# Designing a minibinder against a Bacillaceae tautomerase

The target was a tautomerase family protein from Bacillaceae.

Target sequence: MPYVSLALKAQHNGLSVNKKNQLIRRFTEVLKDTLGKNPATTLVVIHEDDEESANRDNTSLLYQVTSEKGRPTEDEKDTLREEGIRILKEILEHGDDPVDIQIKEISTDNWGLGGESITEKRKKE

Starting minibinder: HRRRRLYAGAAPLDDDDDDGFTPVLYVTVTSDMDDEELYELAYEAASDFFSRNYKDFLEDGGPPPPEVLEELVDILLQSLKALQ

The predicted pose of the binder on its target:
Amino acid sequence: MPYVSLALKAQHNGLSVNKKNQLIRRFTEVLKDTLGKNPATTLVVIHEDDEESANRDNTSLLYQVTSEKGRPTEDEKDTLREEGIRILKEILEHGDDPVDIQIKEISTDNWGLGGESITEKRKKE
Amino acid sequence: HRRRRLYAGAAPLDDDDDDGFTPVLYVTVTSDMDDEELYELAYEAASDFFSRNYKDFLEDGGPPPPEVLEELVDILLQSLKALQ
């Protein structure tokens, strides 16, 4: 299941639902077009900070993709980064503000490293 | 005490330009929320996600397999905990 996380600086806080839905659609399309991911199983999460902070770090974009169907190539990763920046420019009027972009490749076994995993619960039950 | 909002969803299966679909989770997360509260939010959001977006992929429109539901709950729970 692909997962996209976007953490917005406070200056981009307060997006309308329409713009949030545009973000969700655009990132879903990028994963579909670049990696062949199913839009219906792609979750997009948008984090907004309600506190004003002049020292907030850059907007952060995380693509988390599973590797069971093959790893993204370096060209595919470049496309994810370029399209992520384009989406932010077009929808948020982000301009040339820097964006921290991370692409995380996860096997199903790694999903439980931070706590109880679904796999471990199923074994015990 | 930072307060952070989480807005989560997936695009509708139909390729339309409407801006009317609603999120599966739209919440303000605070450091005072306990694990049970976060789990309930994640579980309800995961259930809603499958009822809206997975129906057309299931042969009879039945509920998702328990394993798939639990995977989504864990993803949402981790997202909520990260905002605390």

All structures and effects on binding described here came from computer prediction, not from experiments.

## The first strand and the second helix

Round 1 mutated binder tyrosine 7 to histidine and scored far below the starting design, which remained the baseline. On the binder's first strand, Tyr7 had rested against target Val17, Lys20, Ile24 and Ile46, hydrogen bonded to Asn21 and paired its backbone with Ile46. The mutant had no reliable predicted pose, perhaps because a smaller, more polar ring covered this greasy patch poorly.

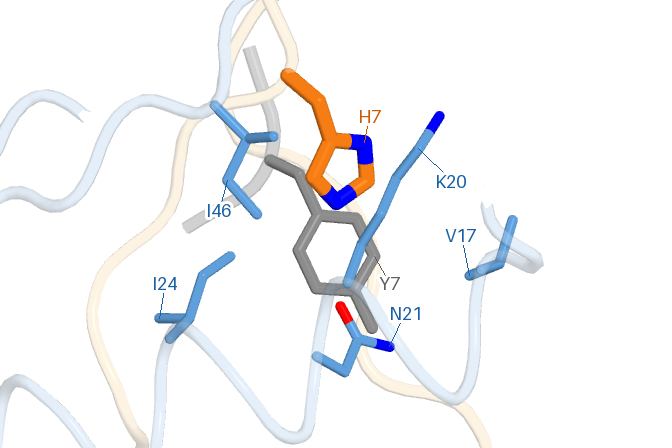
Binder tyrosine 7 to histidine near target Val17, Lys20, Asn21, Ile24 and Ile46, with the old side chain gray, the new one orange and target residues blue. Only one of the repeated predictions is pictured each time, with dashes for its possible hydrogen bonds; the discussion ignores those that don't recur across predictions.

Round 2, binder serine 79 to aspartate, scored above the baseline and replaced it. From the second helix, serine had hydrogen bonded to target Tyr3. Aspartate kept that bond, added bonds to target Ser5 and His47, and packed against Tyr3 and His47. Its carboxylate probably suited this cluster of hydrogen bond donors. Binder Arg4 also gained a bond to target His47.

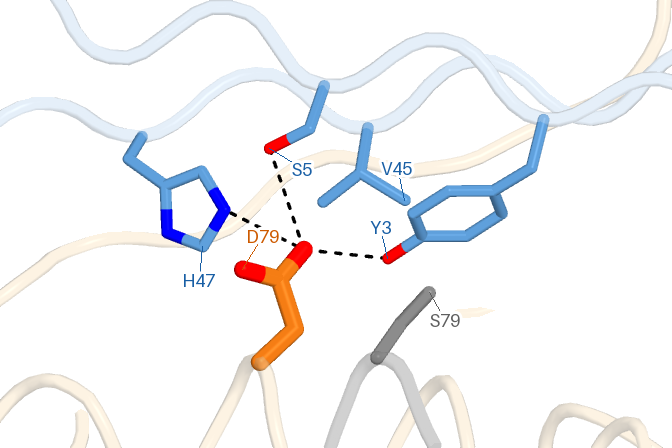
Binder serine 79 to aspartate beside target Tyr3, Ser5, Val45 and His47.

## Around the binder's core

Round 3 combined binder proline 12 to leucine, phenylalanine 49 to methionine and glutamate 71 to glutamine, and was computed to be unfavorable. The pose shifted. On the first helix, Phe49 had covered target Met1, Thr41, Thr42 and Leu43, whereas methionine reached only Leu43. Binder positions 12 and 71 had little contact before or after, so losing the broad ring was a plausible but unisolated cause.

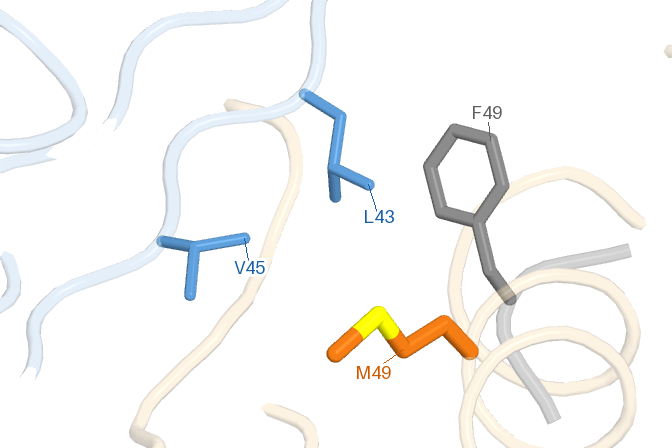
Binder phenylalanine 49 to methionine near target Leu43 and Val45, with the old binder overlaid on the new pose.

In round 4, binder valine 29 to asparagine scored below the baseline. Neither side chain, on the second strand, made lasting contact with the target. Valine favors strands more than asparagine does, so the cost may have arisen in the binder's own fold.

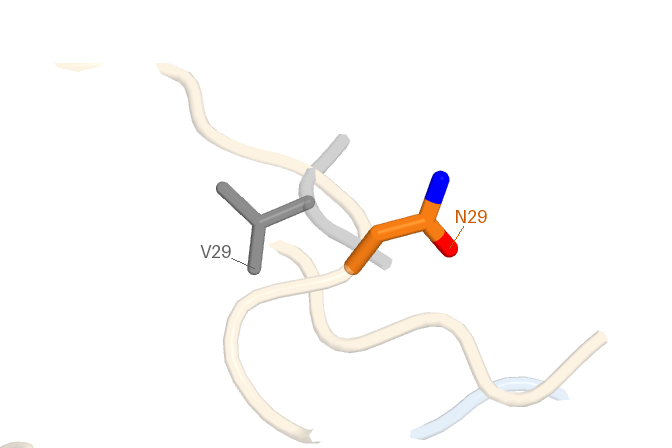
Binder valine 29 to asparagine, with no target residue close enough to show.

Binder leucine 6 to tyrosine and phenylalanine 57 to methionine, paired in round 5, were computed to be strongly unfavorable. Leu6 had leaned on target His47 and Phe57 on target Thr41, but the mutant could not be placed with confidence. Crowding along the strand or loss of the helix's ring could each have been responsible.

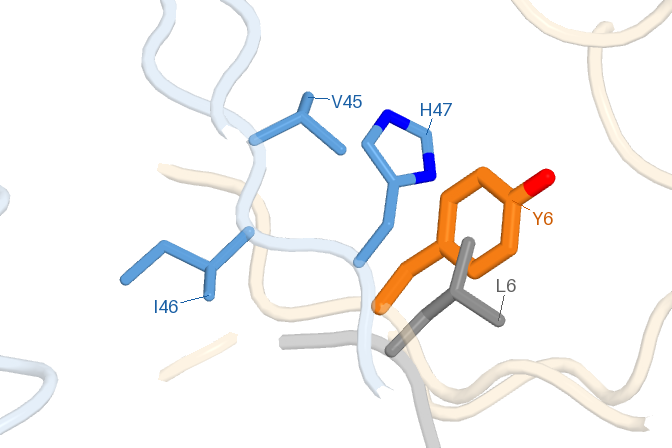
Binder leucine 6 to tyrosine beside target Val45, Ile46 and His47.

Round 6 changed binder glutamate 67 to glutamine and glutamate 71 to arginine, and scored about level with the baseline, which was kept. Position 67 stayed clear of the target. Glu71 had only grazed target Thr108, while arginine lay against target Trp111, a new contact that brought the pair no net gain.

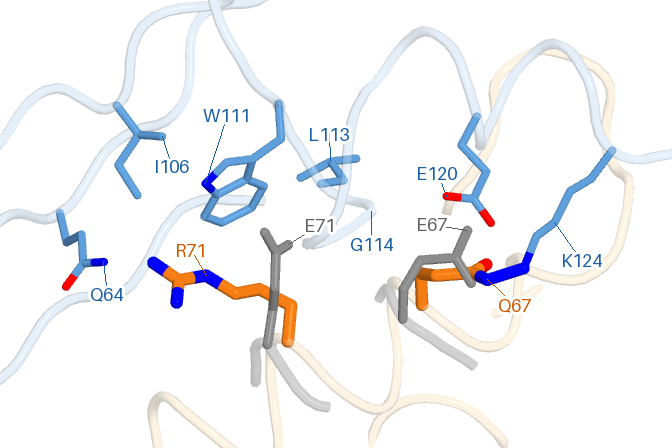
Binder glutamate 71 to arginine and glutamate 67 to glutamine, with target residues including Gln64, Ile106 and Trp111.

## Along the paired strands

Round 7, binder arginine 4 to leucine with phenylalanine 50 to asparagine, scored far below the baseline. Arg4 had hydrogen bonded to target His47 and formed a salt bridge with Asp49, which a leucine side chain cannot do. Phe50 had merely brushed target Met1, though it may have supported the binder's core. No dependable pose emerged to separate these explanations.

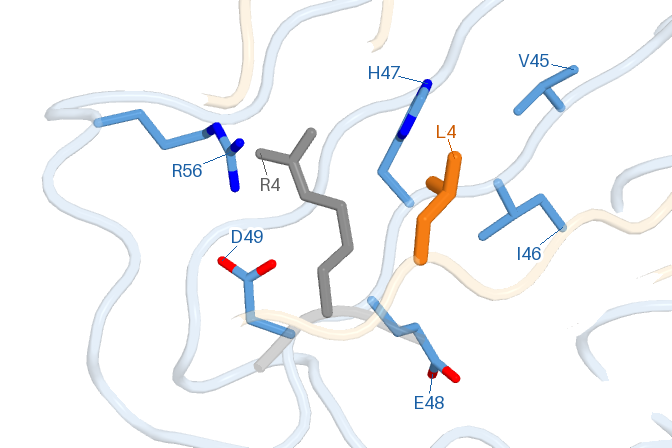
Binder arginine 4 to leucine near target His47, Glu48, Asp49 and Arg56.

Round 8 brought together binder arginine 2 to leucine, glutamate 67 to isoleucine and aspartate 79 to arginine. It was computed to be strongly unfavorable and lacked a credible pose. Arg2 had touched target Ser53, and Glu67 had no regular partner. Putting a long, positive side chain in place of Asp79 and its hydrogen bonds was the likeliest culprit, though it was not tested alone.

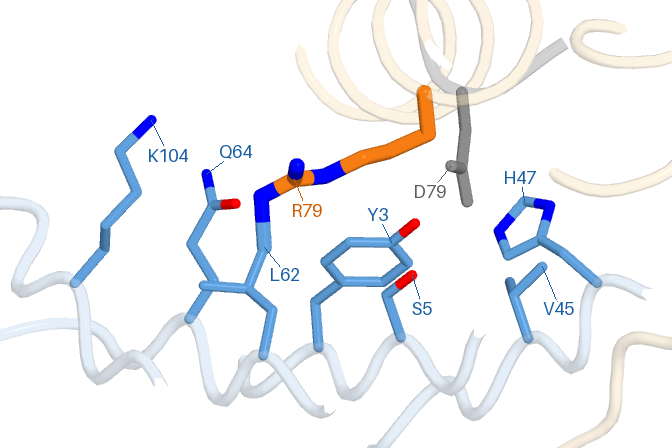
Binder aspartate 79 to arginine among target residues including Tyr3, Ser5 and His47.

In round 9, binder tyrosine 7 to phenylalanine plus valine 24 to tyrosine scored below the baseline. Phenylalanine preserved the backbone pairing and packed on target Lys20, Ile24 and Ile46, but lost the Val17 contact and, lacking a hydroxyl, the Asn21 bond. Binder position 24 gave up a faint touch on target Leu43.

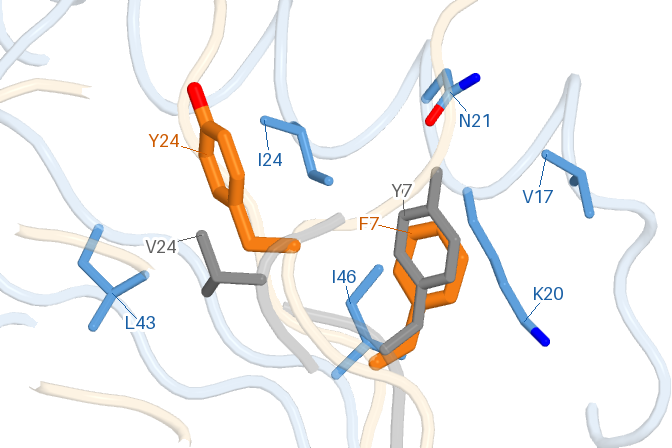
Binder tyrosine 7 to phenylalanine and valine 24 to tyrosine, with target Val17, Lys20, Asn21, Ile24, Leu43 and Ile46.

Round 10 tried binder tyrosine 7 to phenylalanine with leucine 72 to isoleucine, and scored far below the baseline. The same Tyr7 contacts disappeared. On the second helix, Ile72 still met target Met1 but no longer Leu43, which binder Leu76 also released. Together, these rounds suggested that the tyrosine hydroxyl mattered, without isolating it.

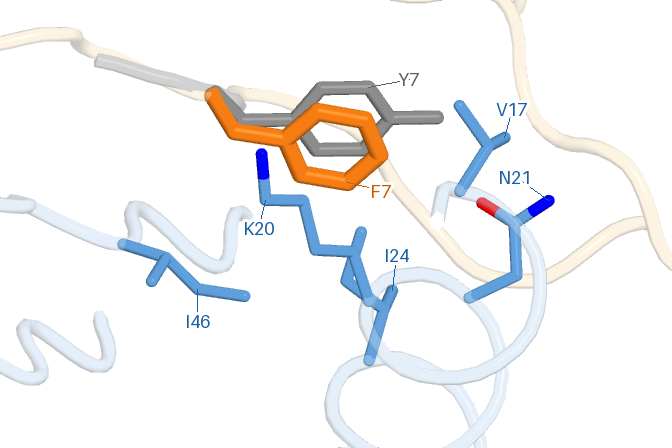
Binder tyrosine 7 to phenylalanine facing target Val17, Lys20, Asn21, Ile24 and Ile46.

## Around target His47

Binder threonine 22 to isoleucine and leucine 83 to arginine were computed to be favorable in round 11, and both entered the baseline. Position 22, in a loop, stayed off the target. Leu83 had scarcely reached target Asp49, whereas arginine packed against target Ala7 and His47. Its longer reach may have helped, though the loop mutation could also have contributed.

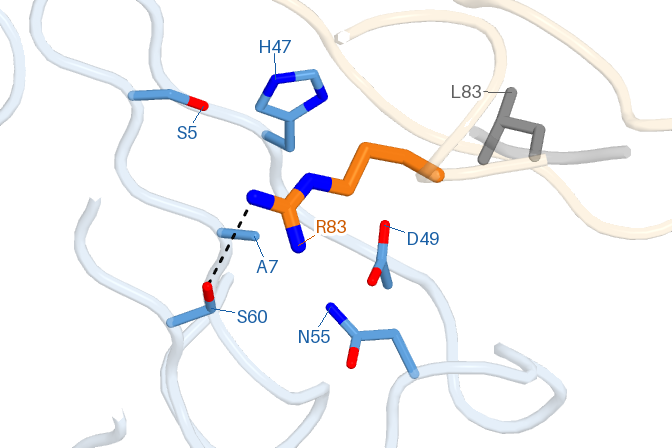
Binder leucine 83 to arginine near target residues including Ala7, His47, Asp49 and Ser60.

Round 12 mutated binder phenylalanine 21 to histidine and aspartate 79 to leucine, scoring far below the baseline. The pose moved, and His21 lost the loop's packing on target Asn21 and Ile24. Leu79 nestled against target Tyr3, Val45 and His47 but could not supply aspartate's hydrogen bonds. Filling that site was apparently not enough, at least alongside His21.

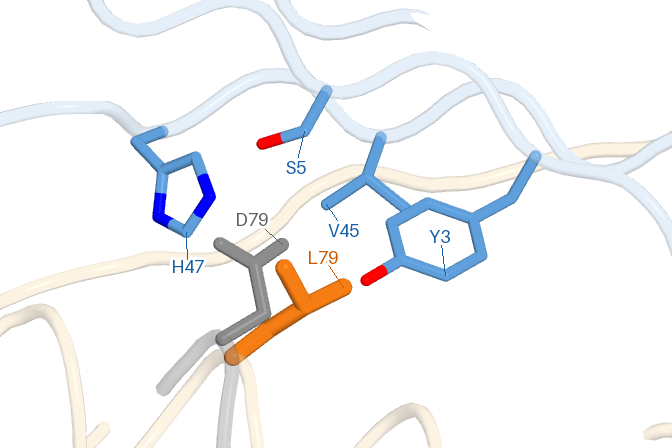
Binder aspartate 79 to leucine beside target Tyr3, Ser5, Val45 and His47.

Round 13, binder arginine 4 to asparagine with valine 68 to leucine, was computed to be strongly unfavorable. Asn4 kept the hydrogen bond to target His47 and added one to Asp49, but lacked arginine's charge. Leu68 lost valine's contact with target Trp111, and binder Arg83 came near the like-charged target Arg56. These changes did not clearly explain so large a drop.

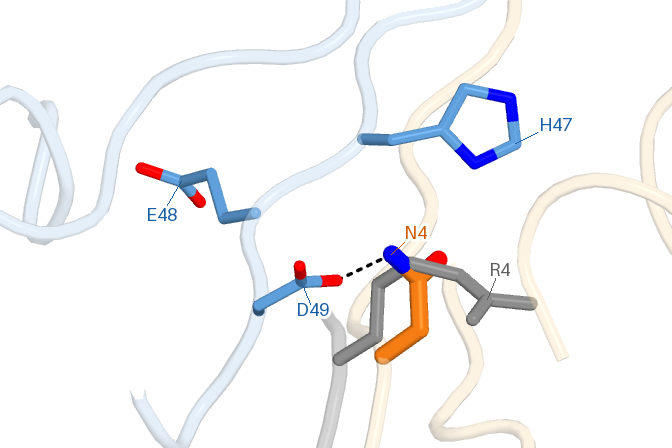
Binder arginine 4 to asparagine next to target His47, Glu48 and Asp49.

## The patch around target Trp111

In round 14, binder aspartate 60 to glutamate and glutamate 71 to phenylalanine scored above the baseline and were carried forward. Unlike Asp60, the longer Glu60 reached target Thr41 and hydrogen bonded to it, despite lying near the negative target Glu68. Phe71 extended that position's packing from target Trp111 to Thr66 and Ile106, a largely nonpolar surface suited to a ring. Either mutation could have driven the gain.

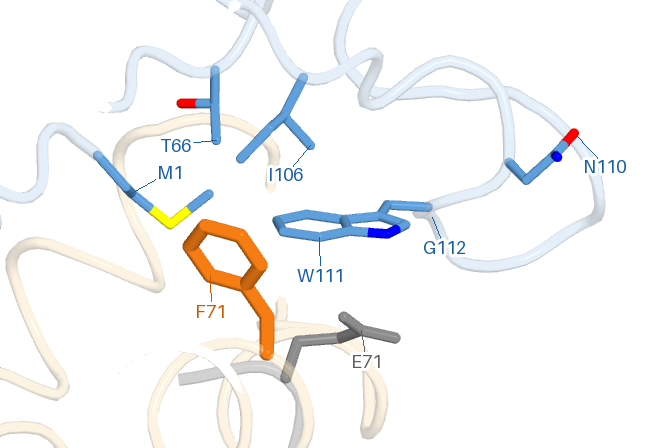
Binder glutamate 71 to phenylalanine among target residues including Met1, Thr66, Ile106 and Trp111.

Round 15 made binder leucine 13 to alanine, glycine 20 to valine and phenylalanine 71 to tyrosine. The combination was computed to be favorable and became the baseline. In the loop, Ala13 gave up contact with target Pro39, and position 20 remained unengaged. Tyr71 kept target Thr66 and Trp111, traded Ile106 for Met1 and hydrogen bonded to Gln64. A ring with a polar tip plausibly fitted this mixed surface, although the loop mutations may share the credit.

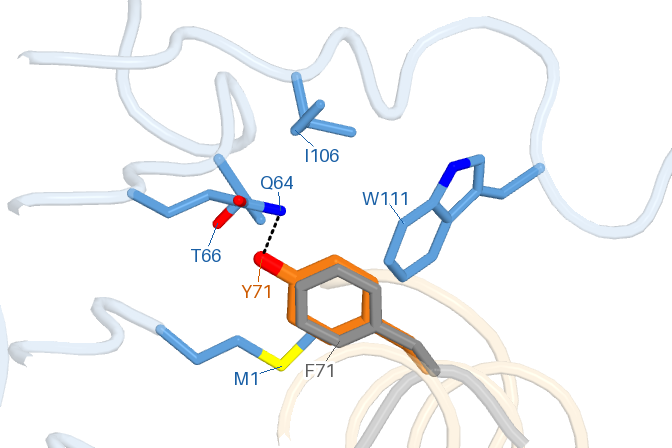
Binder phenylalanine 71 to tyrosine with target Met1, Gln64, Thr66, Ile106 and Trp111.

## The second strand and the helical side

Round 16 paired binder valine 29 to asparagine with leucine 72 to isoleucine and scored far below the baseline. Position 29 again stayed away from the target. Ile72 touched target Met1, which Leu72 no longer did in this baseline, while binder Tyr26, Pro63 and Val68 lost contact with target Val17, Thr108 and Met1, respectively.

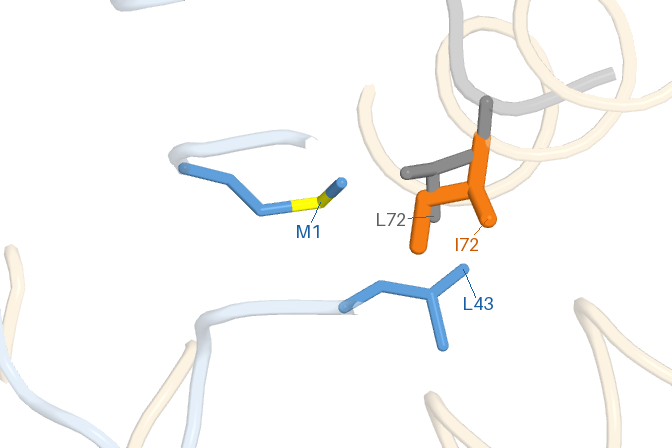
Binder leucine 72 to isoleucine near target Met1 and Leu43.

Binder valine 29 to asparagine alone, in round 17, was computed to be strongly unfavorable, so it could have accounted for the previous drop. Still without target contacts of its own, it cost the same Tyr26 and Pro63 contacts and separated binder Tyr7 from target Val17. This again suggested an indirect effect through the binder's fold.

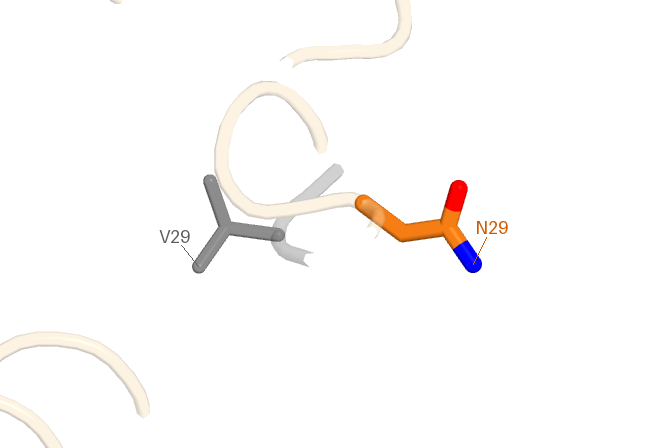
Binder valine 29 to asparagine, with no target residue within drawing range.

Round 18, binder proline 63 to tyrosine with aspartate 79 to leucine, scored far below the baseline and yielded no trustworthy pose. Pro63 had tucked its loop against target Met1, Thr108 and Trp111, where tyrosine may have been too bulky. Leucine again removed the carboxylate that bonded to target Tyr3, Ser5 and His47.

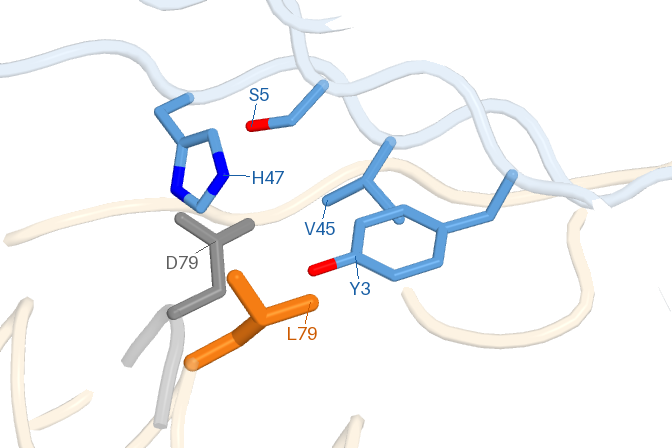
Binder aspartate 79 to leucine shown against target Tyr3, Ser5, Val45 and His47.

## What the target wants

The best design came from round 15. It carried Ala13, Val20, Ile22, Glu60, Tyr71, Asp79 and Arg83, had a confidently predicted interface and scored far above the start.

Its sequence: HRRRRLYAGAAPADDDDDDVFIPVLYVTVTSDMDDEELYELAYEAASDFFSRNYKDFLEEGGPPPPEVLEYLVDILLQDLKARQ

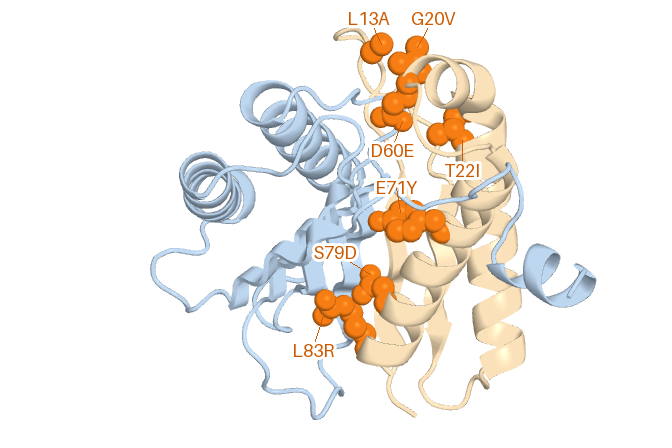
The whole final complex, with the target pale blue, the binder pale orange and side chains that differ from the start as orange spheres.

The predictions favored a binder strand pairing its backbone at positions 3, 5, 7 and 9 with target Asp50, Glu48, Ile46 and Val44. Binder position 7 suited tyrosine, which offered both a ring for target Val17, Lys20 and Ile24 and a hydroxyl for Asn21. The clearest single gain was binder Asp79, accepting hydrogen bonds from target Tyr3, Ser5 and His47.

On evidence from combined mutations, the predictions also favored binder Tyr71 against target Trp111 and Gln64, Glu60 reaching target Thr41, and arginines at binder positions 4 and 83 beside target His47. Designs that replaced binder Leu6, Phe21, Phe49, Phe57, Pro63, Val68 or Leu72 all scored lower, though always with other mutations present.

The predictions argued for avoiding histidine and probably phenylalanine at binder position 7, leucine or arginine at 79, and asparagine at 29, where valine mattered without any steady contact with the target.